Interviewer: The target is the CSON005000 protein from Culicoides, or possibly one domain of it: MPSGTQGFDYINEVTIGGHKTDIVCHKFKNQTLLIVTQYGKMANVLSVENQVFNGAMTNKQKVYEIKPKLGNVSDETQGAIRYLMNYLQCNNLIISLALKVINKDILIELRDELGKIQCLK

The starting binder is: NKKERKKKYQKLMKDQKEKFQKIVDETIKENPDKSPDEVFKIIKDRLDKALFKAVLNFLSAFADTDAILEAVDLHKEAIKEAEEILEKLENQ

Designer: All structures and binding effects here are model predictions, not experimental findings.

Interviewer: The first trial combines two binder replacements, K44E and F52L. K44 grazes target A43, while F52, on helix 2, rests against target I35, T37, G40, K41 and M42. How does the pair affect recognition?

Designer: Predicted recognition suffers greatly, and no reliable bound arrangement emerges. Leucine probably cannot cover the surface that the aromatic ring does, though the charge reversal at 44 may contribute. The starting binder stays.

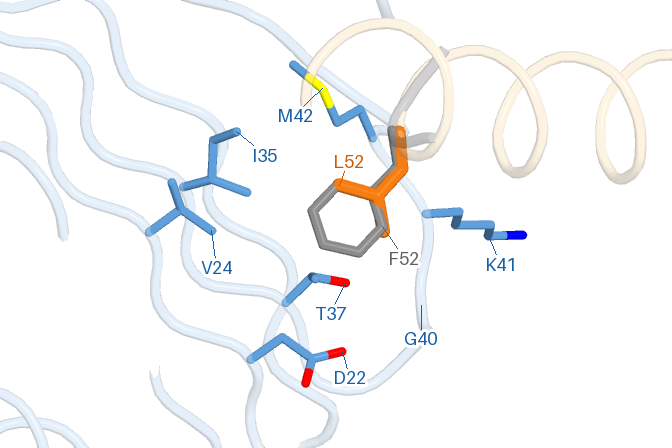
F52L near target I35, T37, K41 and M42, with the old side chain gray, the new one orange and target residues blue. Here and below, any dashes link polar atoms that lie close in one sampled model; the text counts only contacts that most of the models share.

Interviewer: F52Y keeps the ring on that patch and adds a hydroxyl. Is this variant worse at binding than the starting design?

Designer: No, it's predicted to be better. Tyrosine retains the packing and forms a hydrogen bond with target D22, a plausible source of the gain. This becomes the best design so far.

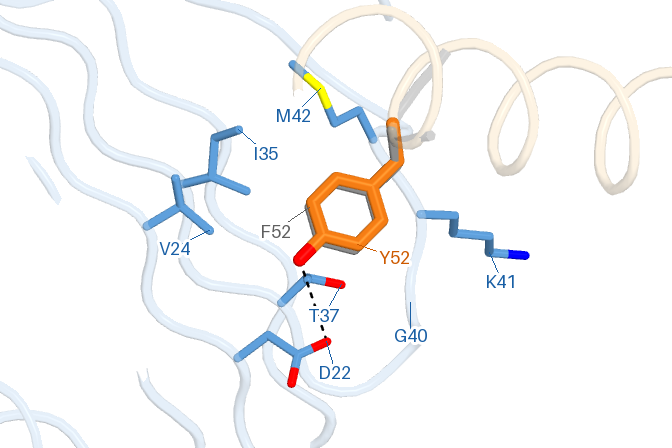
F52Y with target D22, I35, T37 and M42.

Interviewer: Binder V55, a turn further along, leans on target M42. Does V55A improve binding, or is it a liability?

Designer: It's a major predicted liability. Alanine still reaches M42, but the binder shifts. Its D48 loses the packing and backbone hydrogen bond with M42, and replaces binder D45 in the salt bridge to target K41. Valine's bulk seems to seat the helix, so it stays.

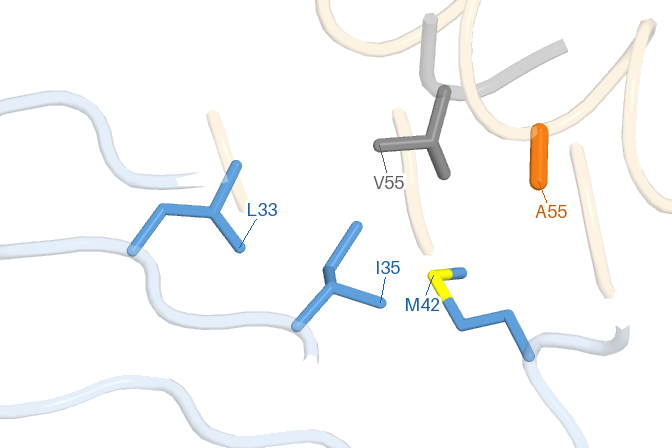
V55A with target L33, I35 and M42.

Interviewer: On helix 3, binder L69 touches target I94, while binder K76 lies against target L70 and hydrogen-bonds to the backbone of target K69. What do L69I and K76Y together do to recognition?

Designer: It falls sharply in the prediction. Neither new residue keeps a steady hold on the target. Isoleucine's different branching and the loss of lysine's flexible donor could both matter. Neither is kept.

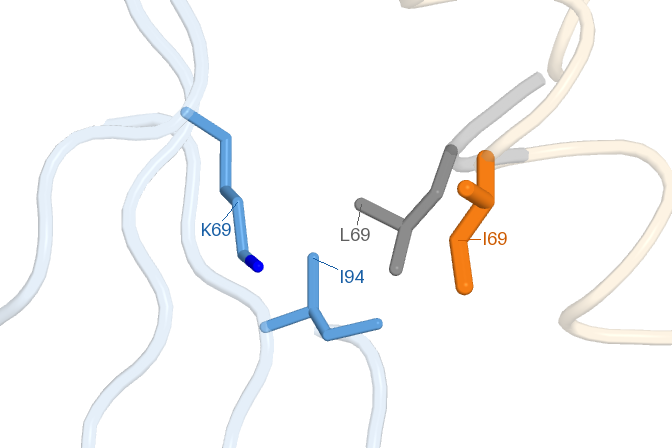
L69I with target K69 and I94.

Interviewer: Binder K49 lies along target K41, and Y52 covers the patch from target I35 to M42 while bonding to D22. Is a variant with K49V and Y52A worse than the best design so far?

Designer: Yes, it's predicted to be far worse, with no dependable placement on the target. Removing the ring probably empties a central contact, although the shorter side chain at 49 may share the blame.

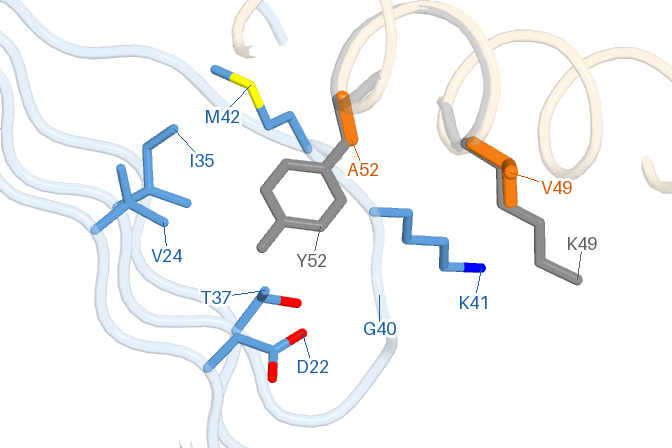
Y52A and K49V, laid onto the earlier design's pose, near target D22, I35, K41 and M42.

Interviewer: Binder D48 contacts target K41, M42 and A43, with a backbone-to-backbone hydrogen bond to M42. Does D48Q help or hurt?

Designer: Neither; it's predicted to be neutral. Glutamine preserves all those contacts. The hydrogen bond needs no particular side chain, which may explain why the charge is dispensable. D48 stays.

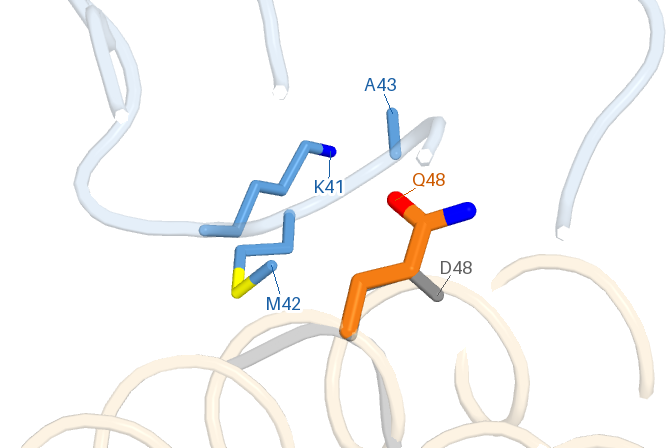
D48Q with target K41, M42 and A43.

Interviewer: Binder L59 nestles among target F8, H26, F28 and L33. Can you help me understand the effect of L59R on recognition?

Designer: Predicted recognition looks essentially the same. Arginine keeps the aromatic neighbours and hydrogen-bonds to target H26 and the G7 backbone, but gives up L33, while binder I68 loses target F28. The gains and losses may cancel, and arginine isn't adopted.

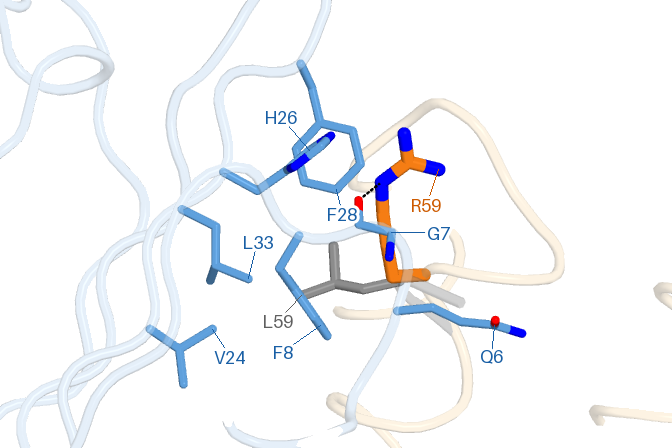
L59R with target G7, F8, H26, F28 and L33.

Interviewer: This trial joins V55A, beside target M42, with T65I. Binder T65 touches target F28, Q31 and I94 and hydrogen-bonds to Q31. Is the variant worse?

Designer: Yes, much worse by prediction, and its position on the target is uncertain. Isoleucine's side chain cannot hydrogen-bond, but V55A is damaging by itself, so this says little about T65I. Both are dropped.

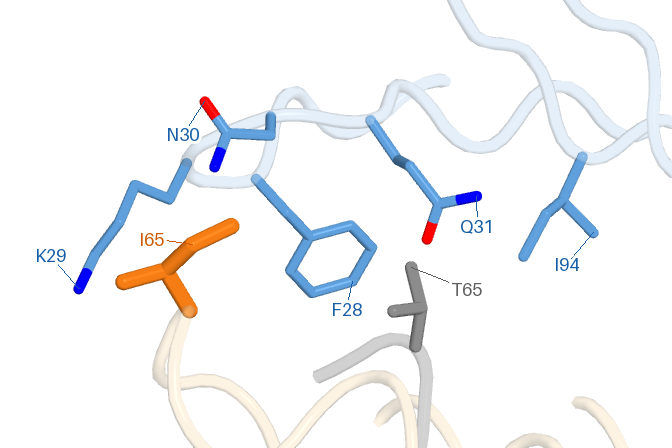
T65I, laid onto the earlier design's pose, near target F28, Q31 and I94.

Interviewer: Binder L51 also presses on target M42. Does L51V improve binding, or is it a liability?

Designer: It's a large predicted liability. Valine only brushes target M42 and L70, and a new contact between binder V72 and target K69 doesn't compensate. Valine is hydrophobic too, so leucine's reach seems to matter. L51 stays.

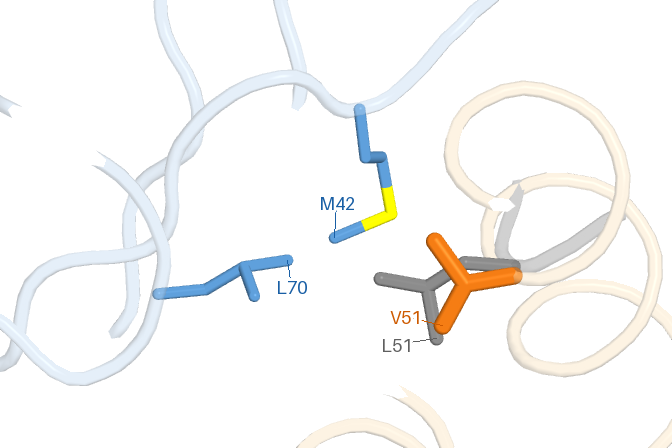
L51V with target M42 and L70.

Interviewer: What happens to recognition with T65R alone, where threonine meets target F28, Q31 and I94?

Designer: The model shows little difference. Arginine keeps those contacts, including a hydrogen bond to Q31, although binder I68 loses target F28 and L33. The site apparently accepts polar side chains of quite different lengths. T65 remains.

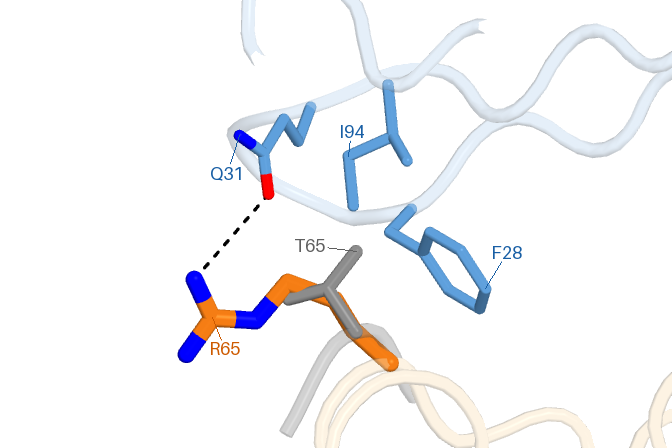
T65R with target F28, Q31 and I94.

Interviewer: Take L51R with L69Y, replacing the binder leucines that touch target M42 and I94, respectively. Is that worse than the best design so far?

Designer: Yes, predicted binding is far worse. R51 hydrogen-bonds to the M42 backbone instead of packing there, and Y69 meets target K69 instead of I94. Binder D48 also loses its hold on target K41 and M42. Arginine may be displacing it, but the two replacements can't be separated, and neither is kept.

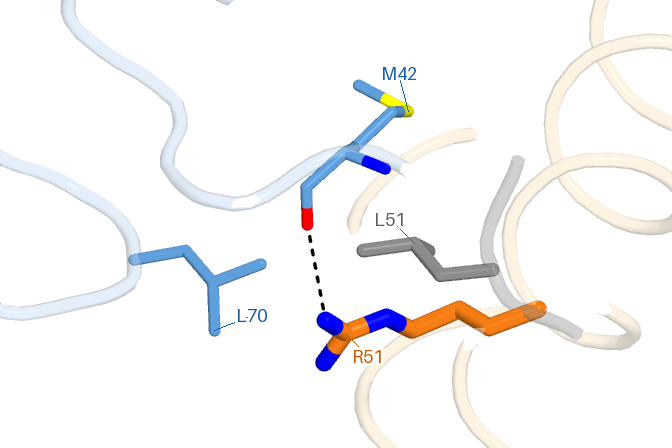
L51R with target M42 and L70.

Interviewer: Binder L56 sits against target F8 and V24, and binder I68 against target F28 and L33. Are L56Q and I68R together a help or a liability?

Designer: A severe liability in the prediction, which finds no convincing complex. Both put polar groups against greasy surfaces, probably giving up water without gaining partners. Either could be responsible, and both are discarded.

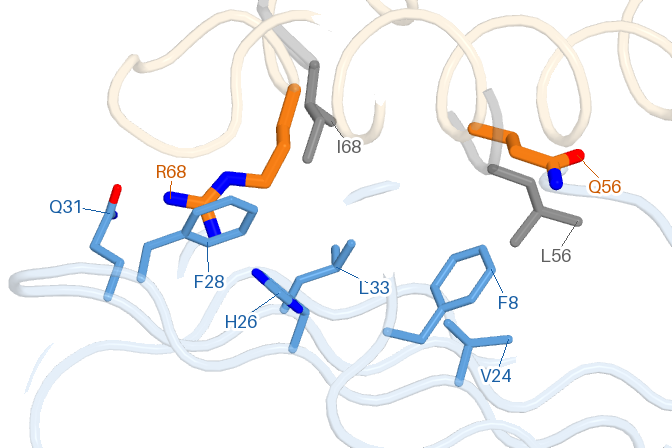
I68R and L56Q, laid onto the earlier design's pose, near target F8, V24, F28 and L33.

Interviewer: Binder K49 and L51 contact target K41 and M42, respectively. How does recognition respond to K49E with L51N?

Designer: It's predicted to suffer badly. E49 only skims target G40 and K41, forming no salt bridge, and N51 scarcely reaches M42. Binder K76 also loses its hydrogen bond to target K69. Lost packing at 51 would fit the valine result, though K49E isn't tested alone. The best design so far is unchanged.

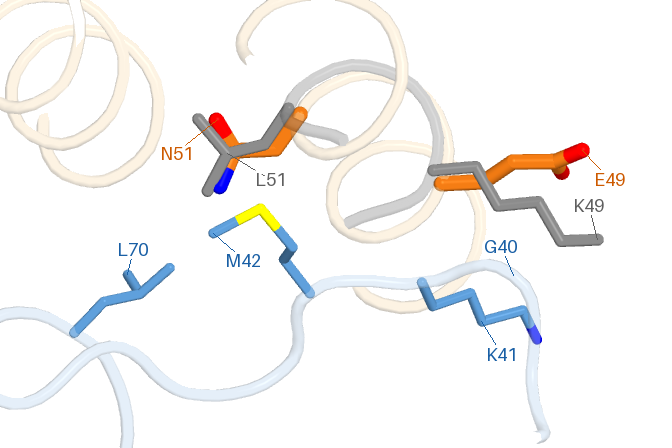
K49E and L51N with target G40, K41, M42 and L70.

Interviewer: Now consider L59T with S60Q. Binder L59 contacts target F8, H26, F28 and L33, while S60 just grazes target G7. Is this variant worse?

Designer: No, it's predicted to bind better, and both replacements join F52Y in the best design so far. T59 keeps the three aromatic neighbours, Q60 reaches target F8, and binder V72 gains target K69. Binder residues 59 and 68 lose L33, and Y52 loses its bond to D22, so that bond appears dispensable here. Wider coverage of F8 may explain the gain, but neither replacement can take sole credit.

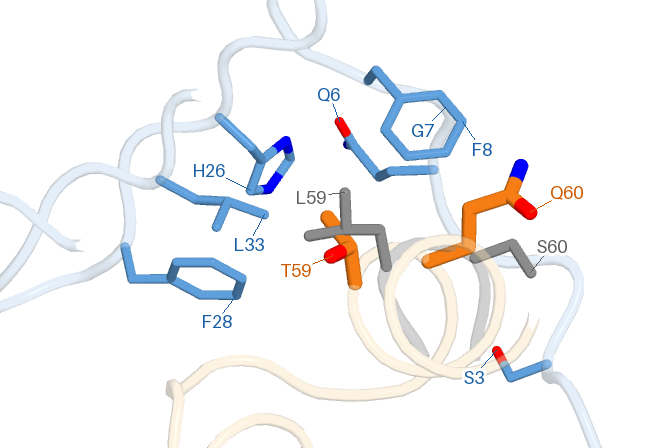
L59T and S60Q with target G7, F8, H26 and F28.

Interviewer: Binder H75 rests on target L70. Does H75M improve binding, or is it a liability?

Designer: Neither, according to the model. Methionine makes the same contact, suggesting that covering L70 doesn't require histidine's ring or polarity. H75 is retained.

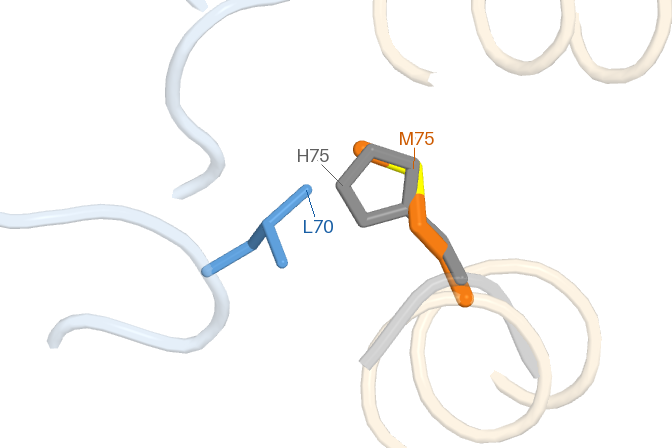
H75M with target L70.

Interviewer: Binder Y52 spans target I35, T37, G40, K41 and M42, while F62, in a binder loop, lightly touches target F28. What is the effect of Y52V with F62S?

Designer: Predicted recognition drops steeply. V52 reaches only K41 and M42, S62 remains marginal, and binder V72 loses target K69. The missing ring at 52 is the likelier cause, though F62 could also support the binder's fold. Both aromatics stay.

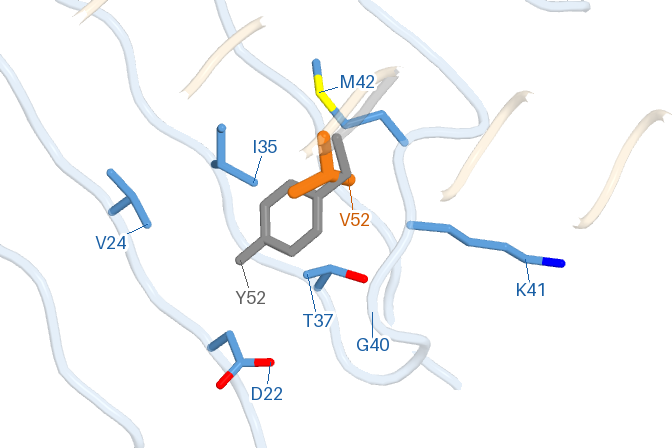
Y52V with target I35, T37, K41 and M42.

Interviewer: With T59 and Q60 in place, is V55A, at the contact with target M42, worse than the best design so far?

Designer: Yes, again far worse in the prediction. Alanine still touches M42, but binder D48 loses its grip there and D45 loses its salt bridge. New contacts from binder I68 to target I94 and binder I79 to target L70 don't make up for it. Valine seems to support the neighbouring contacts in both backgrounds, and it stays.

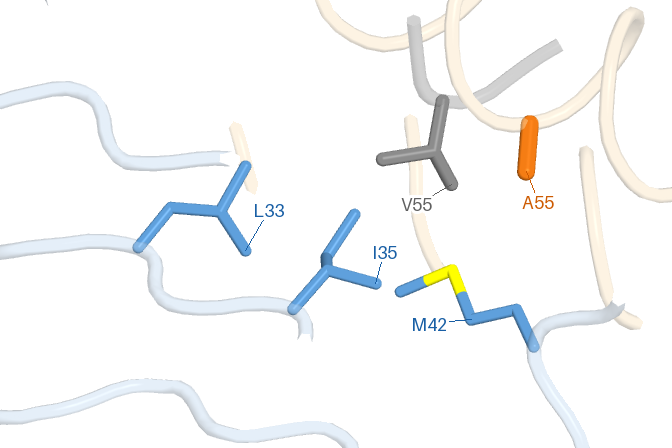
V55A with target L33, I35 and M42.

Interviewer: Binder D64, in the loop, makes only glancing contact with target F28. Is D64T a benefit or a liability?

Designer: It's predicted to be neutral. Threonine just brushes target F28 and K29, probably too peripheral a position to matter much. It isn't carried forward.

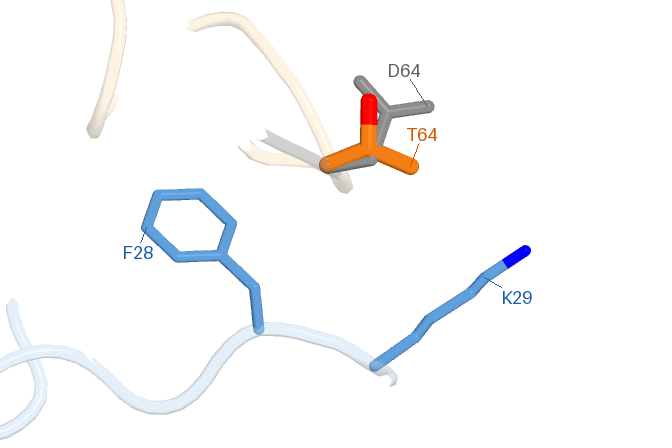
D64T with target F28 and K29.

Interviewer: Which design comes out best overall?

Designer: The one carrying F52Y, L59T and S60Q, with a confidently modelled interface and far better predicted binding than the start: NKKERKKKYQKLMKDQKEKFQKIVDETIKENPDKSPDEVFKIIKDRLDKALYKAVLNFTQAFADTDAILEAVDLHKEAIKEAEEILEKLENQ

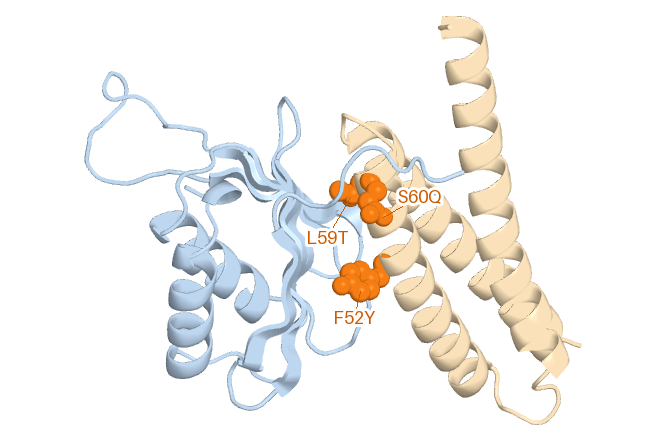
The final complex, with the target pale blue, the binder pale orange and side chains that differ from the start as orange spheres.

Interviewer: So what does this target want from a binder?

Designer: The predictions favor close packing around target M42: leucine at binder position 51, valine at 55, and an aromatic ring at 52, preferably tyrosine, extending over target I35 and T37. That cluster appears to support the backbone hydrogen bond from binder 48 and the salt bridge from binder D45 to target K41.

Near target F8, they favor binder T59 with Q60. On evidence from paired replacements only, they also favor keeping hydrophobic L56, I68 and L69 on the binder, with K76 reaching the backbone of target K69. There is more freedom at binder 48, 64 and 75, and at 65, where threonine and arginine both bond to target Q31.

Avoid shrinking 51 or 55, removing the ring at 52, or trading the hydrophobic contacts at 51, 56 and 68 for polar ones. In these predictions, an extra hydrogen bond is no assurance of a gain when it costs packing.